# Fitting a nanobody to the sheet and loops of gp17

The surface this nanobody covered on gp17, a tail completion protein from Bacillaceae, was a stretch of beta sheet bordered by loops. Its strands mixed aromatic side chains with polar and charged ones, while the loops were rich in threonine and aspartate.

Target sequence: MNQLVLSILEPLGVPVAFQTYTGDKTTYITFFEYNQQGALSADDEEIKTVHSLQVDVWSQGNYVQLVKDVKNAMKQAGFIRAFETEFYEDDTDYYHKVIRFNYVSDTE

Starting nanobody: DVQLQASGGGSVQAGGSLRLSCVASQNISYIQVLGWYRQVPGSQRERVALIRNAKIYYAGSVEGRFTISRDNAKNSIYLQMNNLKPEDSAVYYCRARNAQEYWGQGTQVTVSS

Predicted starting complex, target first:
């Protein structure tokens, strides 16, 4: 999951970090998987897993196009957007876009 | 929903110390914004300390005296308050935010001169 998400988002041209960004850039992306849910088999065959992923876009500037690019890249990779919201932290001057996705994969 | 339970408040003499605790009902390892705020009657809540990702922010009035920390294994957020002053007297609230915002019920800190 982590390598897949990195491969989708790193081409967008900003730092991408799992869970926590520790660098000095003012626009960056973090992500984490917060829920993993078994989609049980029909019959005795294949079992599917539903992954719940949160992608966060953080910026002190305009991030409207970056958010659109994130949504498009994730959609093209087969992620389904489940929820989004945004916040502004006025004492640090940061915008924070929260986007949650679901992804179905084969269980090993 | 996440529920936050704040504790550790009390009465202390100026120059004393207190440690506030805030226990979450769910795993906080993925919570990206954690903080302590305080409020005196008739005023707005003010930020005392905040963790956003790896960065920590303090109000200027408490910097060097207060330390915020988290313990993901205990689902807990702490505020160590040293060299307390009468102006630190307030109700202290913990805050957690990721996709939604959650607040603790508050714990009273009273510092006597």
């Amino acid at each position: 999951m982590n390598q897949l998400v990195l491969s989708i988002l790193e081409p967008l041209g900003v730092p991408v970090a799992f869970q926590t960004y520790t660098g000095d850039k003012t626009t960056y992306i973090t992500f984490f998987e917060y829920n993993q849910q078994g989609a049980l088999s029909a019959d005795d065959e294949e079992i599917k897993t539903v992954h719940s992923l949160q992608v966060d876009v953080w910026s002190q500037g305009n991030y409207v196009q970056l958010v659109k690019d994130v949504k498009n890249a994730m959609k093209q990779a087969g992620f389904i957007r489940a929820f989004e919201t945004e916040f502004y932290e006025d004492d640090t001057d940061y915008y924070h876009k929260v986007i949650r996705f679901n992804y179905v994969s084969d269980t090993e | 929903d996440v529920q936050l339970q704040a504790s550790g408040g009390g009465s202390v003499q100026a120059g004393g110390s207190l440690r506030l605790s805030c226990v979450a009902s769910q795993n906080i390892s993925y919570i990206q914004v954690l903080g302590w705020y305080r409020q005196v009657p008739g005023s707005q809540r003010e930020r005392v300390a905040l963790i956003r990702n790896a960065k920590i922010y303090y109000a200027g009035s408490v910097e060097g005296r207060f330390t915020i920390s988290r313990d993901n294994a205990k689902n807990s957020i702490y505020l160590q308050m040293n060299n307390l002053k009468p102006e630190d007297s307030a109700v202290y609230y913990c805050r957690a935010r990721n996709a939604q915002e959650y607040w603790g019920q508050g714990t009273q800190v009273t510092v006597s001169s």

The structures were modelled and the outcomes computed, so every effect on binding here is a prediction. Residues are numbered sequentially along each chain, without an antibody numbering scheme. Each mutant was built on, and compared with, the best design so far, called the reference.

## CDR1 and CDR2 against the aromatic surface

Q32L+R95I underperformed the starting design in silico. In CDR1, Q32 had hydrogen bonded to target Q54 and D56; leucine lay against target F32, D56 and W58 but could form no such bonds. In CDR3, I95 gave up the arginine's salt bridge to target E89. Either loss could have mattered, and the reference stayed.

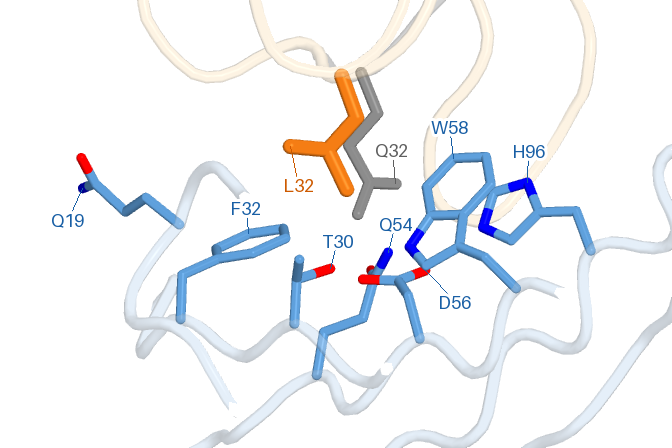
Q32L near target F32, Q54, D56 and W58, with the old side chain in gray, the new one in orange and target residues in blue. In every panel, a dashed line is a polar contact in that particular model; some don't hold up in repeat predictions, and the text doesn't count them.

With Y30W+Y57I, computed binding held about level. Tryptophan rested on target F32 as tyrosine had, while isoleucine in CDR2 only grazed target T92. Binder R52 gained a salt bridge to target E89 as R95 lost its own, perhaps an even trade. Neither substitution was kept.

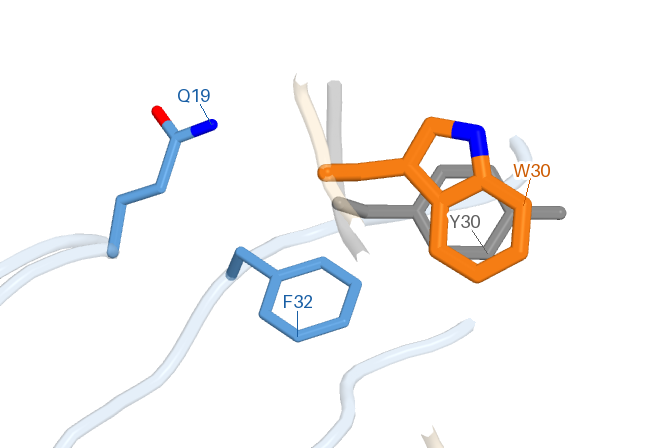
Y30W beside target Q19 and F32.

R52G made the modelled interaction far weaker. The CDR2 arginine had lain against target W58 and Y94 and hydrogen bonded to T92. With glycine there, the nanobody could not be placed reliably, suggesting that this aromatic patch needed a side chain to cover it.

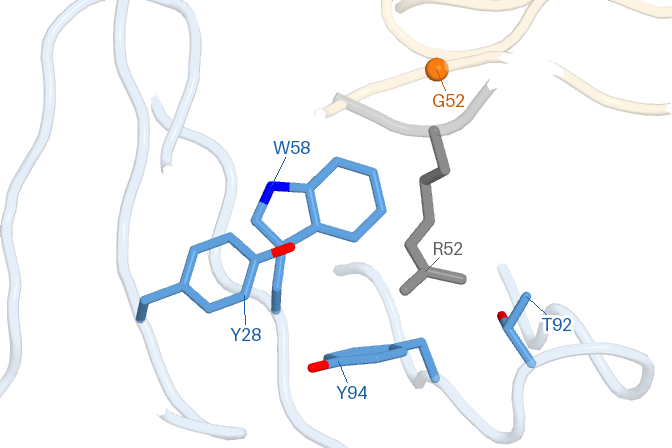
R52G with target Y28, W58, T92 and Y94.

Y30P outperformed the reference in silico and replaced it. Proline kept the contact with target F32. Nearby, binder Q32 exchanged its hydrogen bond to target Q54 for one to the Q19 backbone, and binder N53 settled against target Y28. Proline restricts the backbone, so it may have held CDR1 in a more suitable shape.

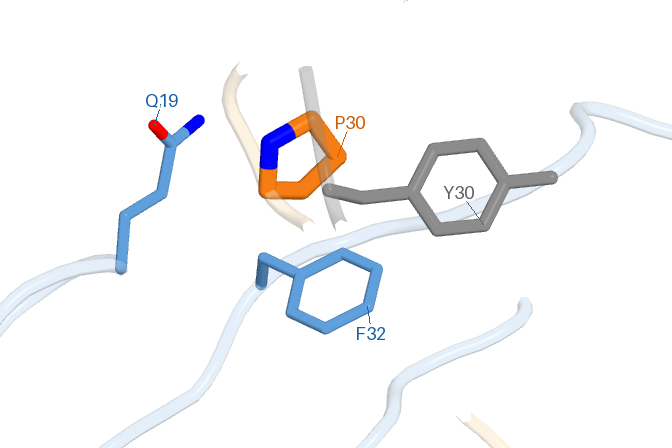
Y30P next to target Q19 and F32.

Computed binding went up with Y57F+A99V, and both substitutions were carried forward. Phenylalanine preserved the contact with target T92 without a hydroxyl. In CDR3, alanine had touched target R100, and the larger valine reached F83 as well. That extra nonpolar contact was a plausible source of the gain, though the pair changed together.

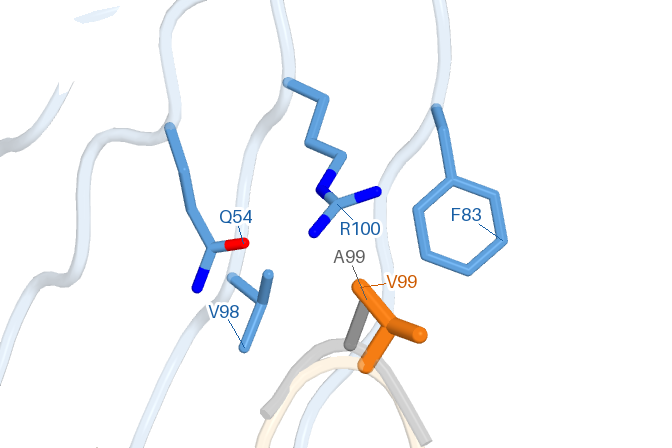
A99V among target Q54, F83, V98 and R100.

## Around the target's E89

L50H+R52Y sent computed binding sharply down. In CDR2, histidine traded leucine's contact with target E89 for a hydrogen bond to D91. Tyrosine covered target W58, E89 and Y94 but lacked arginine's bond to T92, and binder Q32 lost hold of target T20. The rigid rings may have fitted poorly, although the blame could not be divided.

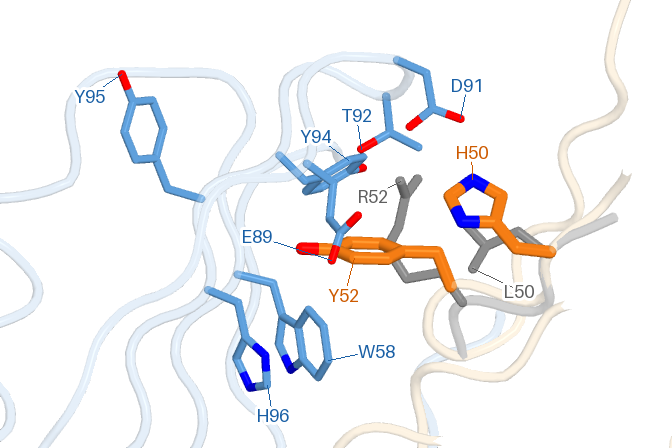
L50H+R52Y facing target W58, E89, D91, T92 and Y94.

V33T+R95F performed much like the reference in silico and was not kept. Threonine in CDR1 only brushed target W58, where valine had sat snugly, and phenylalanine found no lasting partner in place of the salt bridge to target E89. Binder R52 picked up a bridge to that glutamate, which may have compensated.

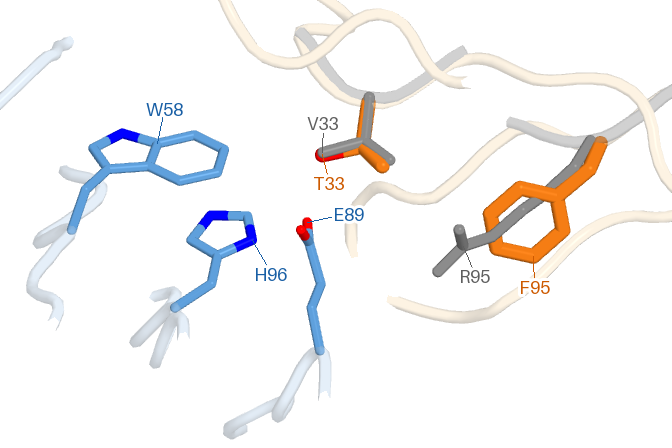
V33T+R95F near target W58, E89 and H96.

The modelled interaction got weaker with N53G+R97P. In CDR2, N53 had hydrogen bonded to target Y28 and the Y21 backbone. In CDR3, R97 had leaned on target F87, paired with E89 and bonded to H96. Glycine and proline preserved almost none of this, and the nanobody shifted on the target, probably because it had lost anchors in both loops.

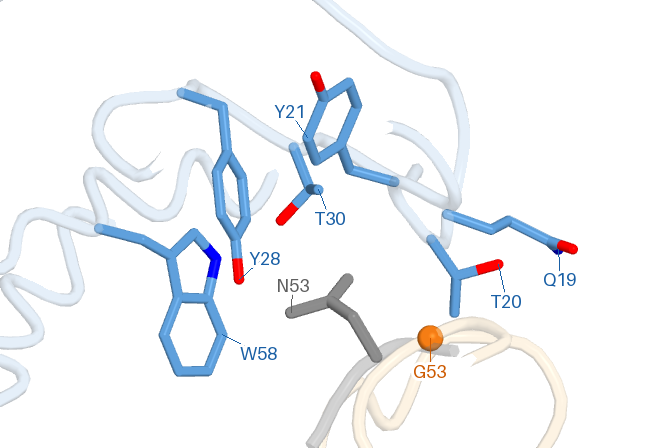
N53G with target T20, Y21, Y28 and W58.

F57K+R97Y underperformed by a wide margin in silico. Lysine replaced the ring that had met target T92 with a flexible, charged chain, and tyrosine removed the positive charge beside target E89. No dependable binding arrangement emerged, so the new side chains' contacts could not be read.

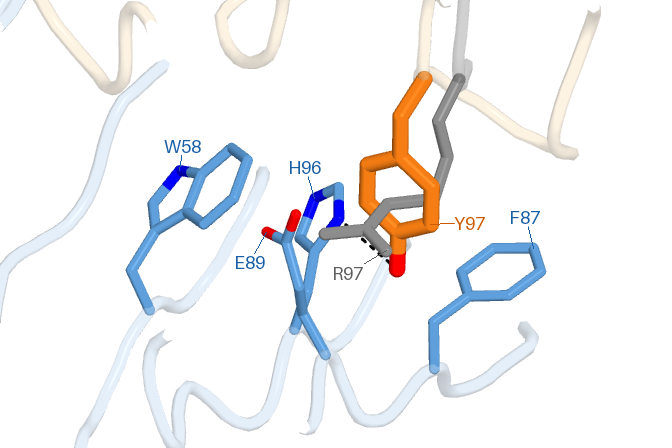
R97Y beside target F87, E89 and H96.

Q32N+R52L strengthened the modelled interaction and became the reference. The shorter asparagine retained glutamine's hydrogen bonds to target T20 and the Q19 backbone. Leucine gave up arginine's bond to target T92 but nestled against W58, E89, T92 and Y94, while binder K55 gained a hydrogen bond to Y94. A compact nonpolar side chain may have suited this aromatic patch, though neither substitution was tested alone.

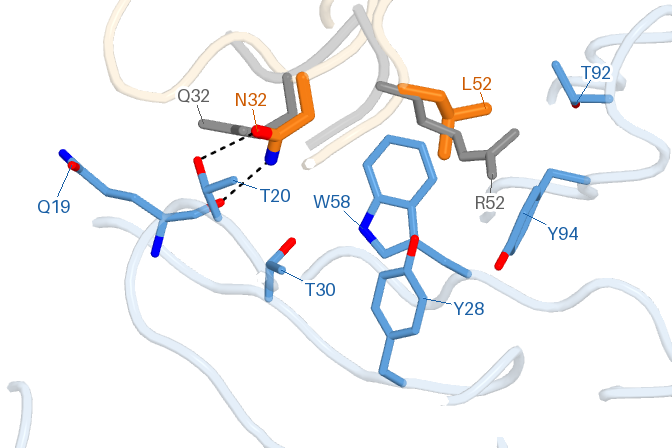
Q32N+R52L with target Q19, T20, W58, T92 and Y94.

## The F83 patch and the loops around the sheet

V99L left computed binding essentially unchanged, so valine stayed. Leucine kept the contacts with target F83 and R100 and extended to V98. The site apparently had room for more bulk without rewarding it.

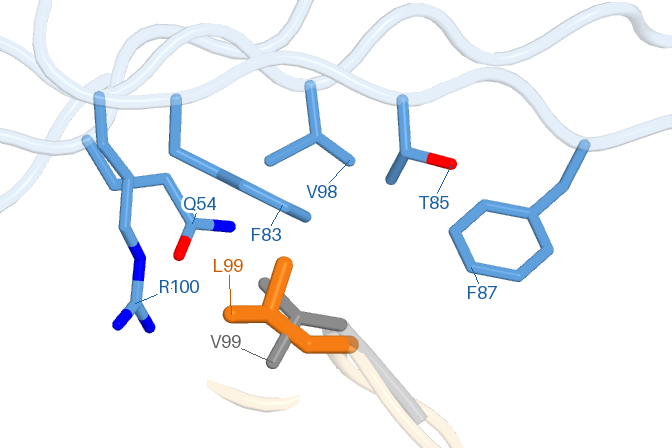
V99L among target F83, V98 and R100.

L50Y underperformed in silico. Leucine had by then been only lightly in touch with target E89 and T92, whereas tyrosine pressed against both and hydrogen bonded to E89. However, binder L52 lost its contact with T92, so the ring may have gained its place at a neighbor's expense.

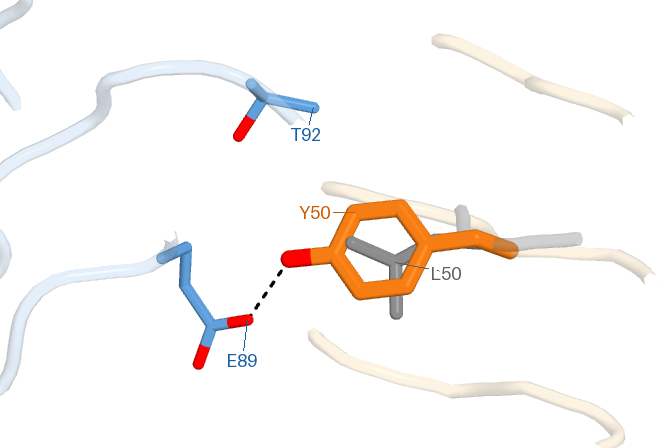
L50Y against target E89 and T92.

For S29I+K55S, the modelled interaction was much weaker. Isoleucine in CDR1 made firmer contact with target Q19 than serine had. In CDR2, serine could not reproduce the way lysine lay along target Y94 and hydrogen bonded to it. That loss seemed the likelier cause, although it was not isolated.

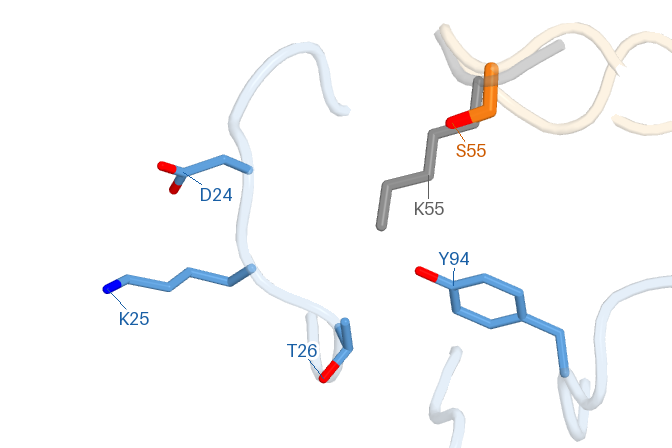
K55S near target D24, K25, T26 and Y94.

Computed binding went down with F57N+N98Y. Asparagine at 57 let go of target T92, and tyrosine in CDR3 lost the hydrogen bond from N98 to target Q54 without finding a steady replacement. Binder K55 also lost its bond to target Y94, and binder E101 came close to target E89, where like charges could repel.

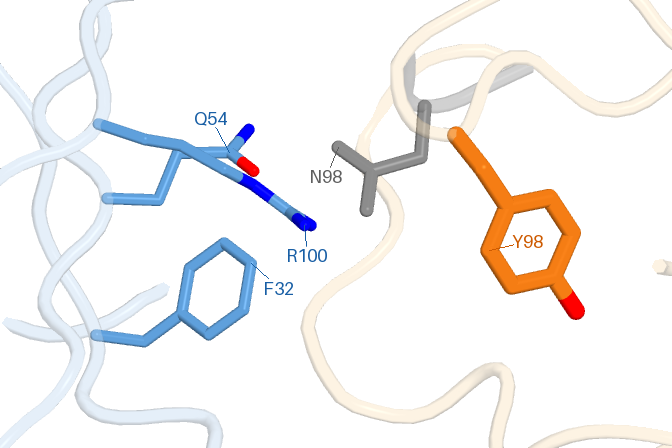
N98Y with target F32, Q54 and R100.

R97K+V99A weakened the modelled interaction. Lysine retained arginine's links to target F87, E89 and H96, while alanine only skimmed the F83 and R100 surface that valine had covered. This pointed toward the smaller side chain at 99, though a cost from lysine could not be excluded.

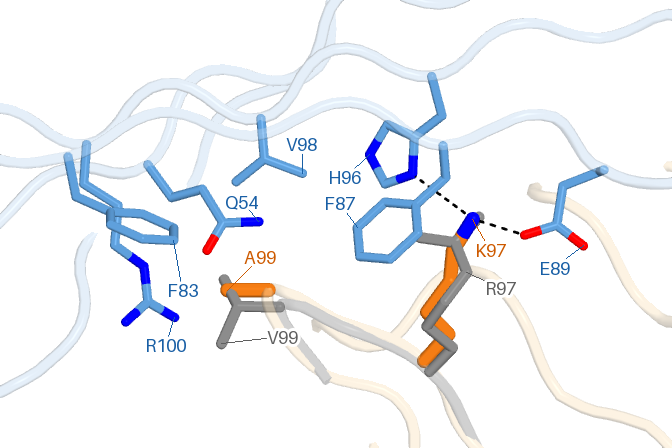
R97K+V99A facing target F83, F87, E89, H96 and R100.

S29R made little difference to computed binding and was not adopted. Arginine lay against target Q19, which serine had scarcely reached, but gained no charged partner. Extra contact at this edge seemed to add little.

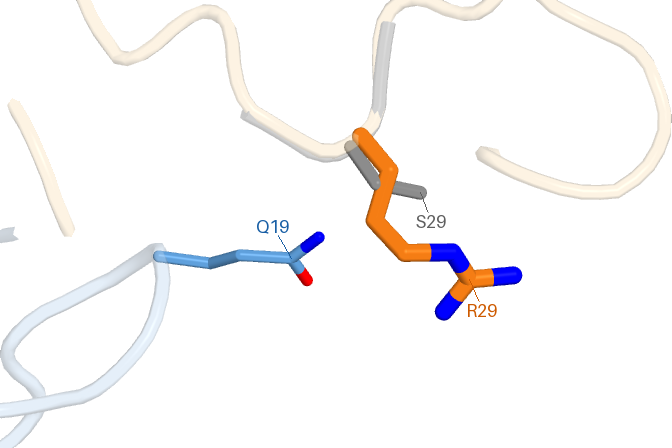
S29R beside target Q19.

## What gp17 wants from a binder

The best design carried Y30P+Q32N+R52L+Y57F+A99V. It far outperformed the starting nanobody in silico, and its interface was predicted with confidence.

Final nanobody: DVQLQASGGGSVQAGGSLRLSCVASQNISPINVLGWYRQVPGSQRERVALILNAKIFYAGSVEGRFTISRDNAKNSIYLQMNNLKPEDSAVYYCRARNVQEYWGQGTQVTVSS

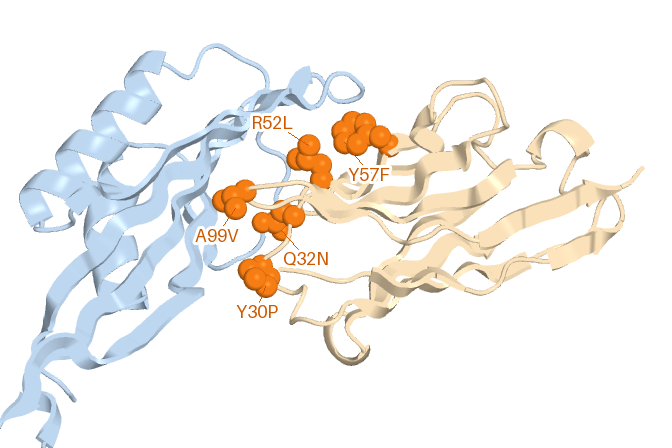
The whole final complex, with the target in pale blue, the binder in pale orange and side chains that differ from the start as orange spheres.

The predictions favored nonpolar coverage by side chains of fitting size. On the binder, that meant leucine at 52 against target W58 and Y94, phenylalanine at 57 against T92, and valine or leucine at 99 against F83 and R100. Proline at 30, beside target F32, was the only substitution shown to improve the prediction on its own.

Around these, the models favored polar side chains with specific partners: binder N32 and N53 along the target's Q19 to Y21 loop, K55 at target Y94, N98 at target Q54, and a positive residue at 97, with arginine the safer choice, beside target F87, E89 and H96. Much of this evidence came from paired substitutions. Binder R95 also paired with target E89 but appeared more dispensable, possibly only when another arginine could stand in.

The predictions argued against glycine at binder position 52 and tyrosine at 50 and, less directly, against tyrosine at 52, polar residues at 57 or stripping the side chains at 53, 55 and 97. Added contact alone, as at 29 or 50, was not enough to raise computed binding.